The surface this antibody Fv covers on its target, an Actinomycetota HicB family antitoxin, spans several strands, neighbouring loops and a hydrophobic patch of helix. All structures and binding outcomes here come from computer prediction, not measurement.

Target: MTSSKTYTAIYDYDTDDHAWNVRIKGVTGCQTYGRSLRQAQSRIREALALWLDVAPVDLSIRDQFPASLASVADDVARARTAAERAGAKAQQQMIEAVRALADLGLSRRDAAELLGLSHQRVHQLLEAS

Starting binder: VH: QVQLVQSGAEVKKPGASVKVSCKASGYTLTDDDIHWVRQAPGQGLEWMGYILFDTGKTKYAQNFQDRVTMTRDTSISTAYMELSRLRSDDTAVYYCAREDFVKWEIKEKYWGQGTTVTVSS VL: DIVMSQSPSSLSASVGDRVTITCKSSQSLLQSGKMKVNLAWYQQKPGKSPKLLIYWVKTRLSGVPDRFSGSGSGTDFTLTISSLQPEDFATYYCQQFNIVSTFGQGTKLEIK

The two are predicted to dock like this:
């Protein structure tokens, strides 16, 4: 009774109609749309059930979204990682700078002015060393 | 190059059956549908049904429902259409076809060369 | 089954003419409020297999000249050839597909 096959539902977002288009790979004409992703997912399951003459609950469907949408999520993740690394590097460089200025004999107040930090922040960075 | 190669012409008597084959070459896709369409001499195209190549599920046009059987053999990339209880008005060229989709667009529609079936007493 | 009625059954036109072929369905072909319909247009030359030109009412298959265009909604659909060329001599068919499919009876286009 249950199909052993997992079908691929291919999605596209239509910006003109503000809707998700969806079709089943390898089943010509099995397509629908939804104004939300959840609606499109529900409707394509019902449509495929009619094409296959089976109950919707017996279907296994894998969703495939446009690569551009997947790429956007990946780009954001990479940007966040890069920002975290840059922040960590900047903090390490600042610790090293404060130490170097202290070794040269500058007061903490003068080091703060040179580095654009508060006197309290220079004090904290020296204590962390 | 993707090709659909059909079996050769057939001459049949009324009441007989015919089985036409459609072999795909130049690709290994096993999850597409194969459609069958016929065309009587001087007439238009008539859709007969499809088979999902991977699962063997079928859907037939109403007026062929009780006489047509579509099958496939995945090991040789071949689909079959069998029409039983032939009548003279089943004389036609029979085509198989598939579509090649790339995401949301159709890249190509592939047709077999056609198989002429002549039904005469 | 949905009946697809084409008109005209045949027509003659000269190279450079604009021609319009129509197809009417016996029932609305709406797709879940999207207004995209699973309707296709085919060209068939004598002795040859059909060739897909347009699918989903108006989307041209890659390699099909832009002089071919499709339009329509609901029950009324058209294929337009904006400037007829000698190679456009053929019979044209519309096709709808919703679980089962039907073709129109065809329109034979002859070039004068």
């Amino acid at each position: 009774m249950t199909s052993s096959k997992t079908y691929t539902a291919i999605y596209d977002y239509d910006t003109d109609d503000h809707a998700w288009n969806v079709r089943i790979k390898g089943v010509t004409g099995c397509q629908t749309y939804g104004r939300s992703l959840r609606q499109a997912q529900s409707r394509i399951r019902e449509a495929l059930a009619l094409w296959l003459d089976v109950a919707p609950v017996d279907l296994s469907i894998r969703d495939q979204f446009p690569a551009s949408l997947a790429s956007v999520a990946d780009d954001v993740a990479r940007a966040r990682t890069a920002a975290e690394r840059a922040g960590a590097k900047a903090q390490q460089q600042m610790i090293e700078a404060v130490r170097a200025l202290a070794d040269l004999g500058l007061s903490r107040r003068d080091a703060a002015e040179l580095l654009g930090l508060s006197h309290q922040r220079v004090h904290q960075l020296l204590e962390a060393s | 190059q993707v090709q659909l190669v059909q079996s050769g012409a057939e001459v049949k008597k009324p009441g007989a059956s015919v089985k036409v084959s459609c072999k795909a070459s130049g690709y290994t896709l096993t999850d597409d549908d194969i459609h069958w369409v016929r065309q009587a001499p001087g007439q238009g195209l008539e859709w007969m049904g499809y088979i999902l190549f991977d699962t063997g599920k079928t859907k037939y046009a109403q007026n062929f429902q009780d006489r047509v059987t579509m099958t496939r053999d995945t090991s040789i990339s071949t689909a079959y259409m069998e029409l039983s209880r032939l009548r003279s008005d089943d004389t036609a060229v029979y085509y198989c076809a598939r579509e090649d989709f790339v995401k949301w667009e159709i890249k190509e529609k592939y047709w077999g060369q056609g198989t002429t079936v002549t039904v005469s007493s | 089954d949905i009946v697809m009625s084409q008109s005209p059954s045949s027509l003659s036109a000269s190279v450079g003419d604009r021609v319009t072929i129509t197809c009417k369905s016996s029932q609305s072909l709406l797709q879940s409020g999207k207004m995209k319909v699973n309707l296709a247009w085919y060209q068939q030359k004598p002795g040859k297999s059909p060739k897909l030109l347009i699918y989903w009412v108006k989307t041209r298959l890659s390699g099909v000249p832009d002089r071919f265009s499709g339009s329509g909604s609901g029950t009324d659909f058209t294929l337009t050839i904006s400037s007829l060329q000698p190679e456009d001599f053929a019979t044209y068919y519309c096709q709808q597909f919703n679980i089962v499919s039907t073709f129109g009876q065809g329109t034979k286009l002859e070039i004068k």

Binder residues are marked HC (heavy chain) or LC (light chain), and unmarked residues belong to the target. Numbering is sequential along each chain. Each mutant is made from, and compared with, the incumbent, the best design so far.

## Mutant 1

Problem: HC Glu99 only grazes Thr28, and LC Met35 has no stable contact. Does binding survive HC Glu99Ile + LC Met35Gly intact?

Solution: Yes, and predicted binding improves greatly, so both swaps enter the incumbent. HC Ile99 rests against Thr28, LC Gly35 brushes Gln31 to Tyr33, and HC Asp31 reaches Lys25, while LC Trp56 loses Gln31. Nonpolar packing and reduced bulk may both help, but neither swap is tested alone.

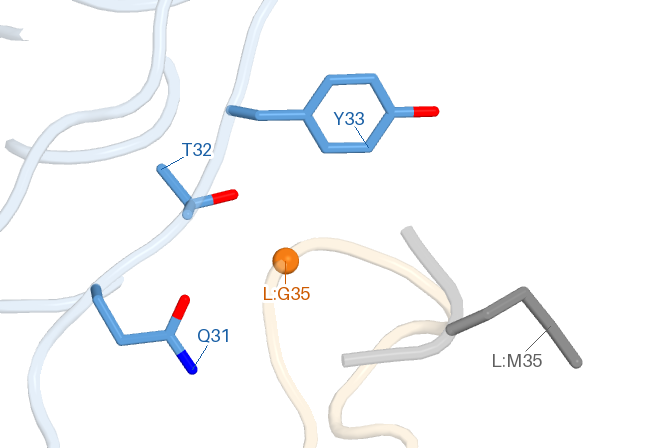
LC Met35Gly, with the old side chain gray, the new residue orange, and target Gln31, Thr32 and Tyr33 blue. Dashes in these pictures mark polar contacts in a single prediction; the discussion ignores those that don't recur across predictions.

## Mutant 2

Problem: HC Phe101 lies against Arg23, and LC Phe97 against Thr28 and Gly29. If the incumbent acquires HC Phe101Asp + LC Phe97His, which way does binding move?

Solution: Downward, the model predicts. HC Asp101 forms a salt bridge with Arg23 and LC His97 hydrogen-bonds to Thr28's backbone, but heavy-chain contacts with Thr28, Trp51 and Leu52 are lost. The polar bonds may not repay the missing phenyl rings.

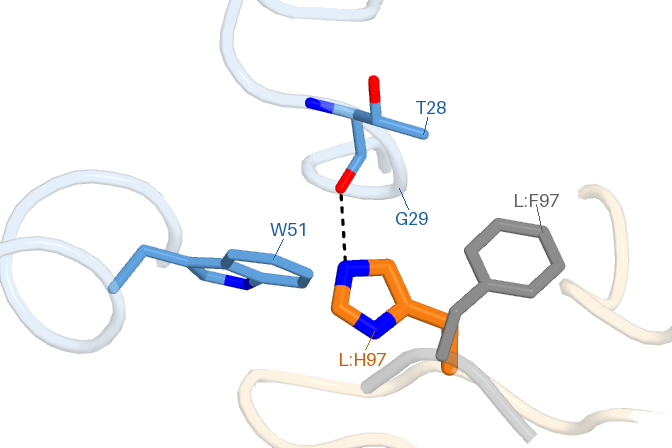
LC Phe97His with target Thr28, Gly29 and Trp51.

## Mutant 3

Problem: HC Asp33 hydrogen-bonds to Thr28, and HC Trp104 covers Asp12 and Asn21 to Arg23. Does HC Asp33Tyr + HC Trp104Phe make a weaker or stronger binder?

Solution: A far weaker one, by prediction. The binder cannot be placed reliably, so its contacts offer no explanation.

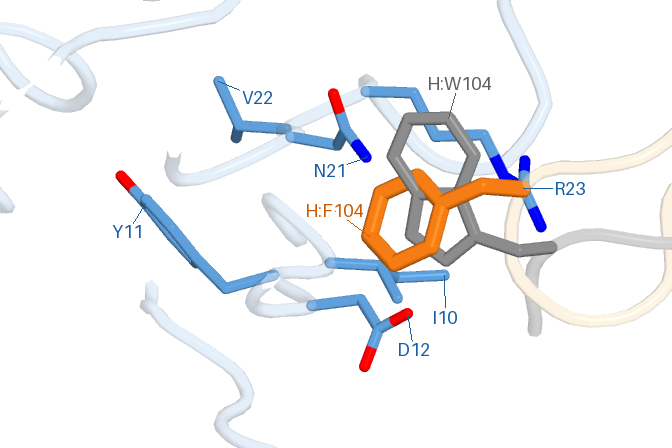
HC Trp104Phe with target Ile10 to Asp12 and Asn21 to Arg23.

## Mutant 4

Problem: HC Trp104, in CDR-H3, lies across the target's strands. Up, down or flat: how does HC Trp104Thr affect binding?

Solution: Sharply down, as modelled. Threonine makes no lasting contact, probably being too small to span the surface beneath the tryptophan ring.

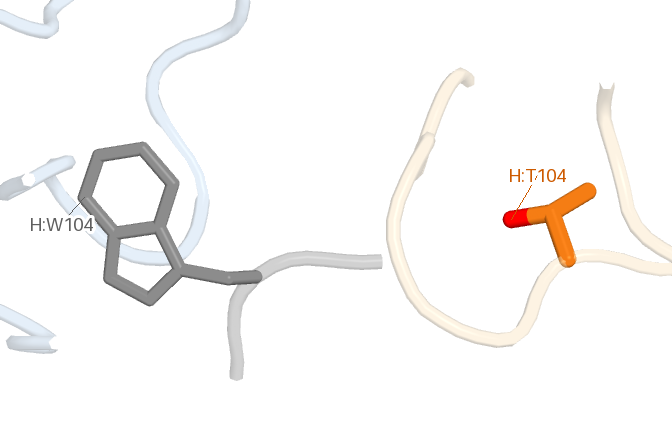
HC Trp104Thr, with no target residue near enough to draw.

## Mutant 5

Problem: HC Asp33 holds the Gly26 to Thr28 loop, and the backbone of HC Lys103 bonds to Arg23. Does HC Asp33Glu + HC Lys103Gly leave affinity intact?

Solution: Yes, predicted affinity is about the same, and the incumbent stays. HC Glu33 keeps the Thr28 hydrogen bonds and adds one to Val27's backbone, while HC Gly103 still bonds to Arg23. The retained carboxylate and backbone apparently suffice.

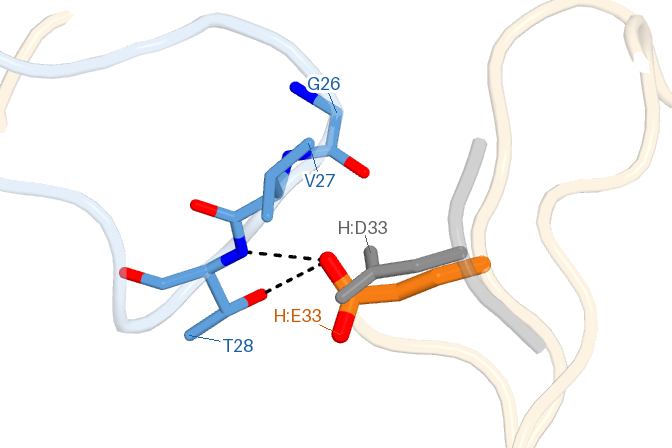
HC Asp33Glu with target Gly26, Val27 and Thr28.

## Mutant 6

Problem: LC Lys34, in CDR-L1, touches Tyr33 and the like-charged Arg43. Does binding survive LC Lys34Asn?

Solution: No, computed binding weakens greatly. The binder shifts, leaving asparagine just brushing Leu50. Packing by the long lysine chain seems to outweigh any repulsion.

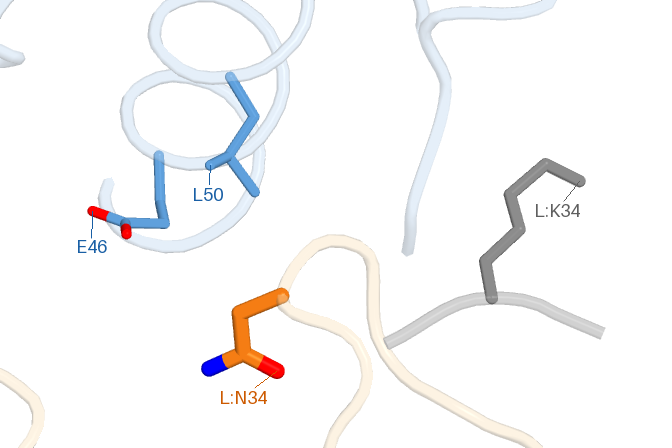
LC Lys34Asn with target Glu46 and Leu50.

## Mutant 7

Problem: LC Gly35 skims Gln31 to Tyr33, and LC Ile99 meets helical Leu50 and Trp51. Where would LC Gly35Val + LC Ile99Phe move binding?

Solution: Probably nowhere: the prediction is flat, and neither swap is kept. LC Val35 settles against Thr32 and Tyr33, LC Phe99 retains the helix contacts, and LC Lys34 gains a salt bridge to Asp17. The extra contacts bring no evident benefit.

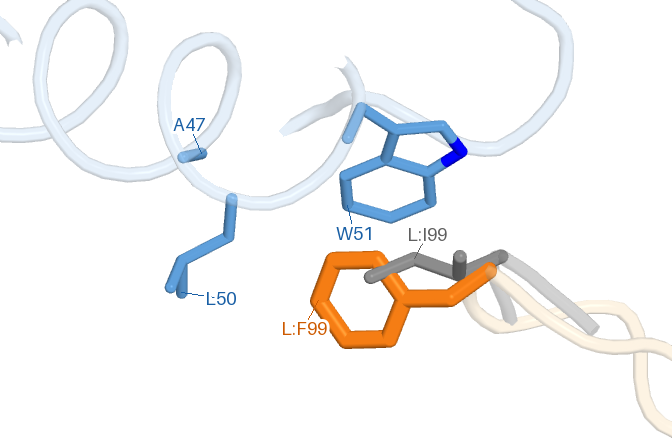
LC Ile99Phe with target Ala47, Leu50 and Trp51.

## Mutant 8

Problem: HC Asp33, in CDR-H1, bonds to both backbone and side chain of Thr28. Might HC Asp33Ala weaken or strengthen binding?

Solution: It is predicted to weaken it severely. Alanine makes only a backbone hydrogen bond with Gly26. Together with the tolerated glutamate, this suggests that Thr28 needs a side-chain acceptor here.

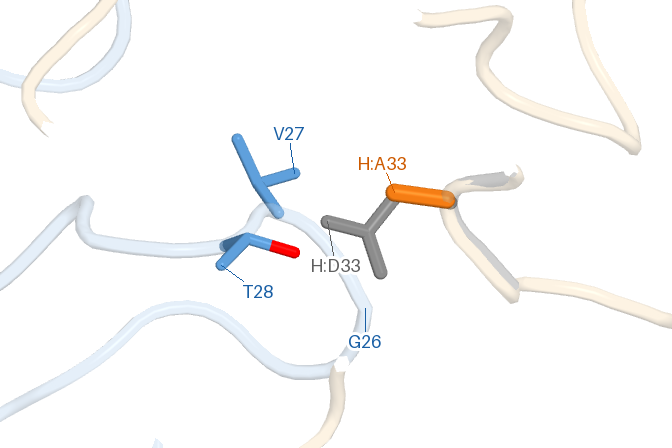
HC Asp33Ala with target Gly26, Val27 and Thr28.

## Mutant 9

Problem: HC Asp31, in CDR-H1, forms a salt bridge with Lys25. Up, down or flat: what does HC Asp31Glu do to binding?

Solution: Up, by prediction, and this becomes the incumbent. Glutamate pairs with both Lys5 and Lys25, probably because its extra methylene extends the charge's reach.

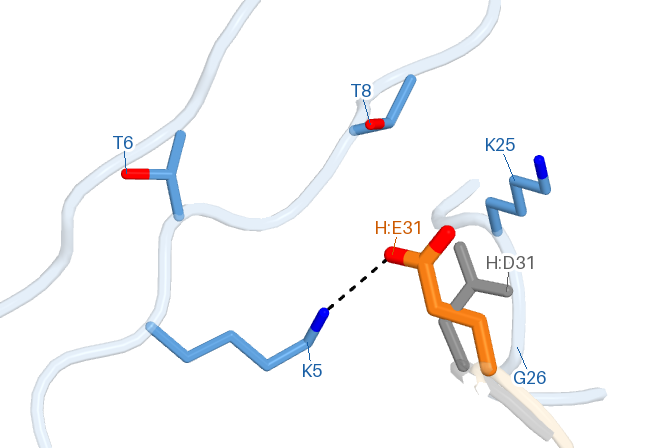
HC Asp31Glu with target Lys5, Lys25 and their neighbours.

## Mutant 10

Problem: HC Tyr50, in CDR-H2, leans on Trp51 and hydrogen-bonds to its backbone. Does HC Tyr50Trp leave affinity unchanged?

Solution: No, predicted affinity increases, and the swap joins the incumbent. HC Trp50 loses the hydrogen bond but stays against Trp51, while HC Lys57 and HC Trp104 gain bonds to the backbones of Leu52 and Ile10, respectively. The broader ring may seat the interface better.

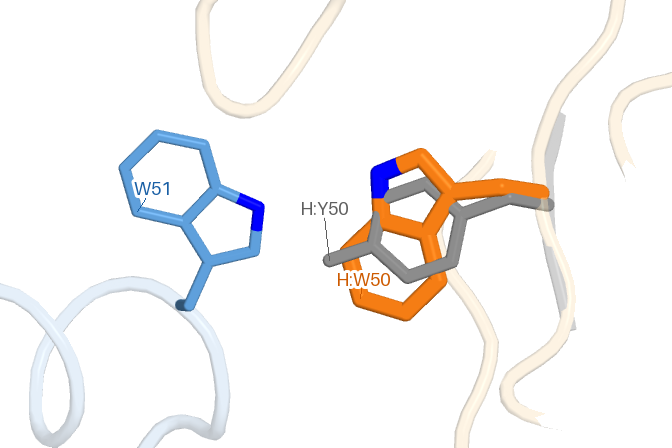
HC Tyr50Trp with target Trp51.

## Mutant 11

Problem: HC Phe101, in CDR-H3, rests on Arg23. Does binding survive HC Phe101Ile intact?

Solution: Yes, modelled binding is similar, and the incumbent stands. Isoleucine also lies against Arg23, suggesting that this nonpolar contact needs no aromatic ring.

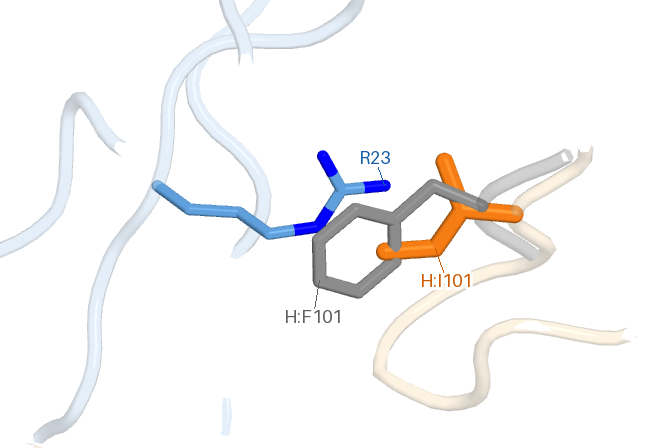
HC Phe101Ile with target Arg23.

## Mutant 12

Problem: HC Thr55 touches Lys5, and HC Phe101 touches Arg23. With HC Thr55Asn + HC Phe101Trp, which direction would binding take?

Solution: Downward, according to the model. HC Asn55 trades Lys5 for a hydrogen bond to Tyr7, HC Trp101 stays on Arg23, and HC Glu31 loses its Lys5 salt bridge. A looser hold on Lys5 may be responsible, though neither swap can be singled out.

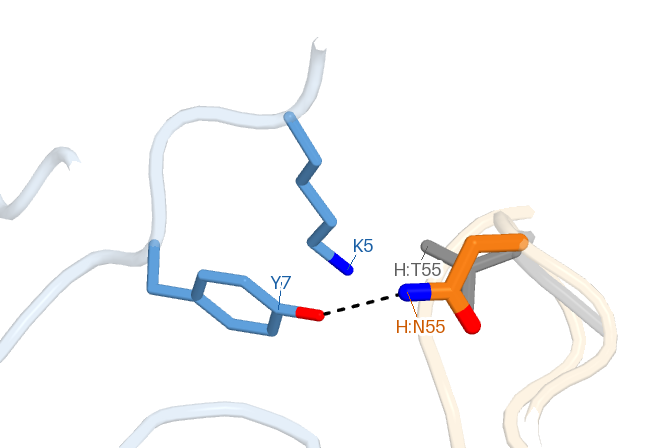
HC Thr55Asn with target Lys5 and Tyr7.

## Mutant 13

Problem: LC Val37 grazes Gln31, while LC Asn38 hydrogen-bonds to Gln31 and Gly29's backbone. Is the binder stronger or weaker with LC Val37Ile + LC Asn38Phe?

Solution: Much weaker, as computed. LC Ile37 remains peripheral, and LC Phe38 presses against Thr28 and Gly29 without either hydrogen bond, a likely source of the loss.

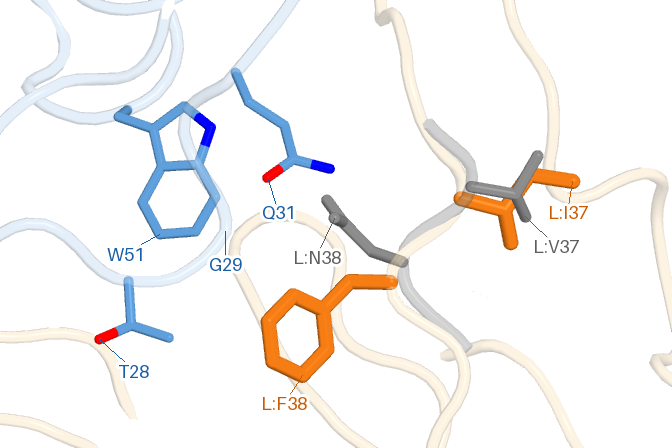
LC Val37Ile + LC Asn38Phe with target Thr28, Gly29, Gln31 and Trp51.

## Mutant 14

Problem: LC Asn38, in CDR-L1, links Gly29 and Gln31. Does LC Asn38Thr send binding up, down or flat?

Solution: Far down, in the prediction. Threonine scarcely reaches either residue. Polarity alone seems insufficient without the length and geometry of asparagine's amide.

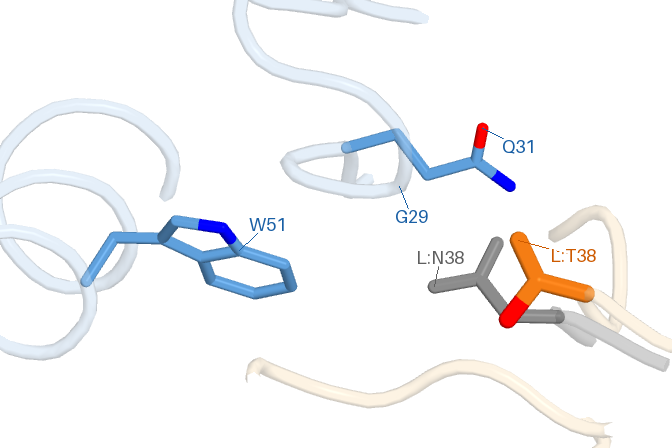
LC Asn38Thr with target Gly29, Gln31 and Trp51.

## Mutant 15

Problem: HC Trp104 bonds to Ile10's backbone and covers Asp12 and Asn21 to Arg23. Does HC Trp104Glu leave affinity intact?

Solution: No, predicted affinity drops steeply. Like threonine, glutamate finds no stable contact, again suggesting that this site needs a broad ring.

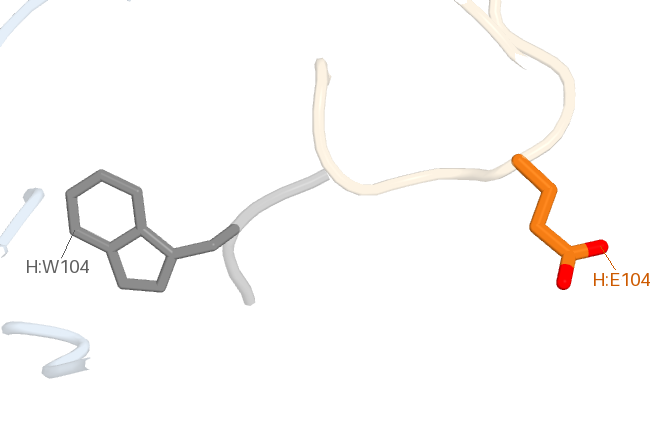
HC Trp104Glu, with no target residue within drawing range.

## What the target favors

The best design overall is mutant 10, carrying HC Asp31Glu + HC Tyr50Trp + HC Glu99Ile + LC Met35Gly. It is predicted to bind far better than the start, with a confidently modelled interface.

Final binder: VH: QVQLVQSGAEVKKPGASVKVSCKASGYTLTEDDIHWVRQAPGQGLEWMGWILFDTGKTKYAQNFQDRVTMTRDTSISTAYMELSRLRSDDTAVYYCARIDFVKWEIKEKYWGQGTTVTVSS VL: DIVMSQSPSSLSASVGDRVTITCKSSQSLLQSGKGKVNLAWYQQKPGKSPKLLIYWVKTRLSGVPDRFSGSGSGTDFTLTISSLQPEDFATYYCQQFNIVSTFGQGTKLEIK

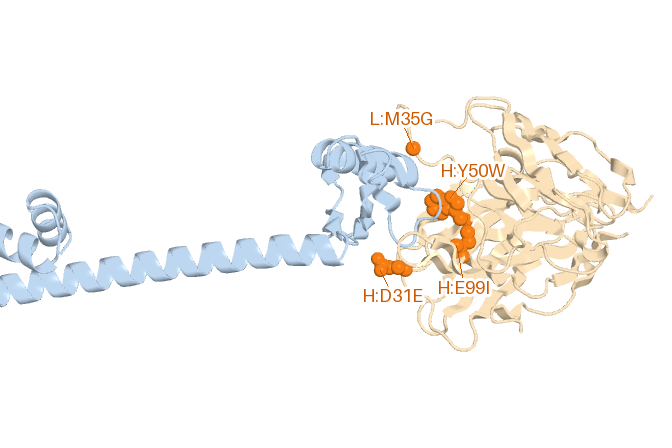
The final complex, with the target pale blue, the binder pale orange and changed side chains as orange spheres.

The predictions favor four anchors: tryptophan at HC 104 across the strands, a carboxylate at HC 33 for Thr28, asparagine at LC 38 for Gly29 and Gln31, and lysine at LC 34 against Tyr33. Around these, they prefer glutamate at HC 31 to reach both target lysines, and tryptophan at HC 50 against Trp51. Isoleucine at HC 99 and glycine at LC 35 are favored as a pair, while isoleucine or phenylalanine appears acceptable at HC 101 and LC 99.

They disfavor shrinking the anchors, replacing the LC 38 amide with a nonpolar ring, making HC 101 and LC 97 polar together, and combining asparagine at HC 55 with tryptophan at HC 101.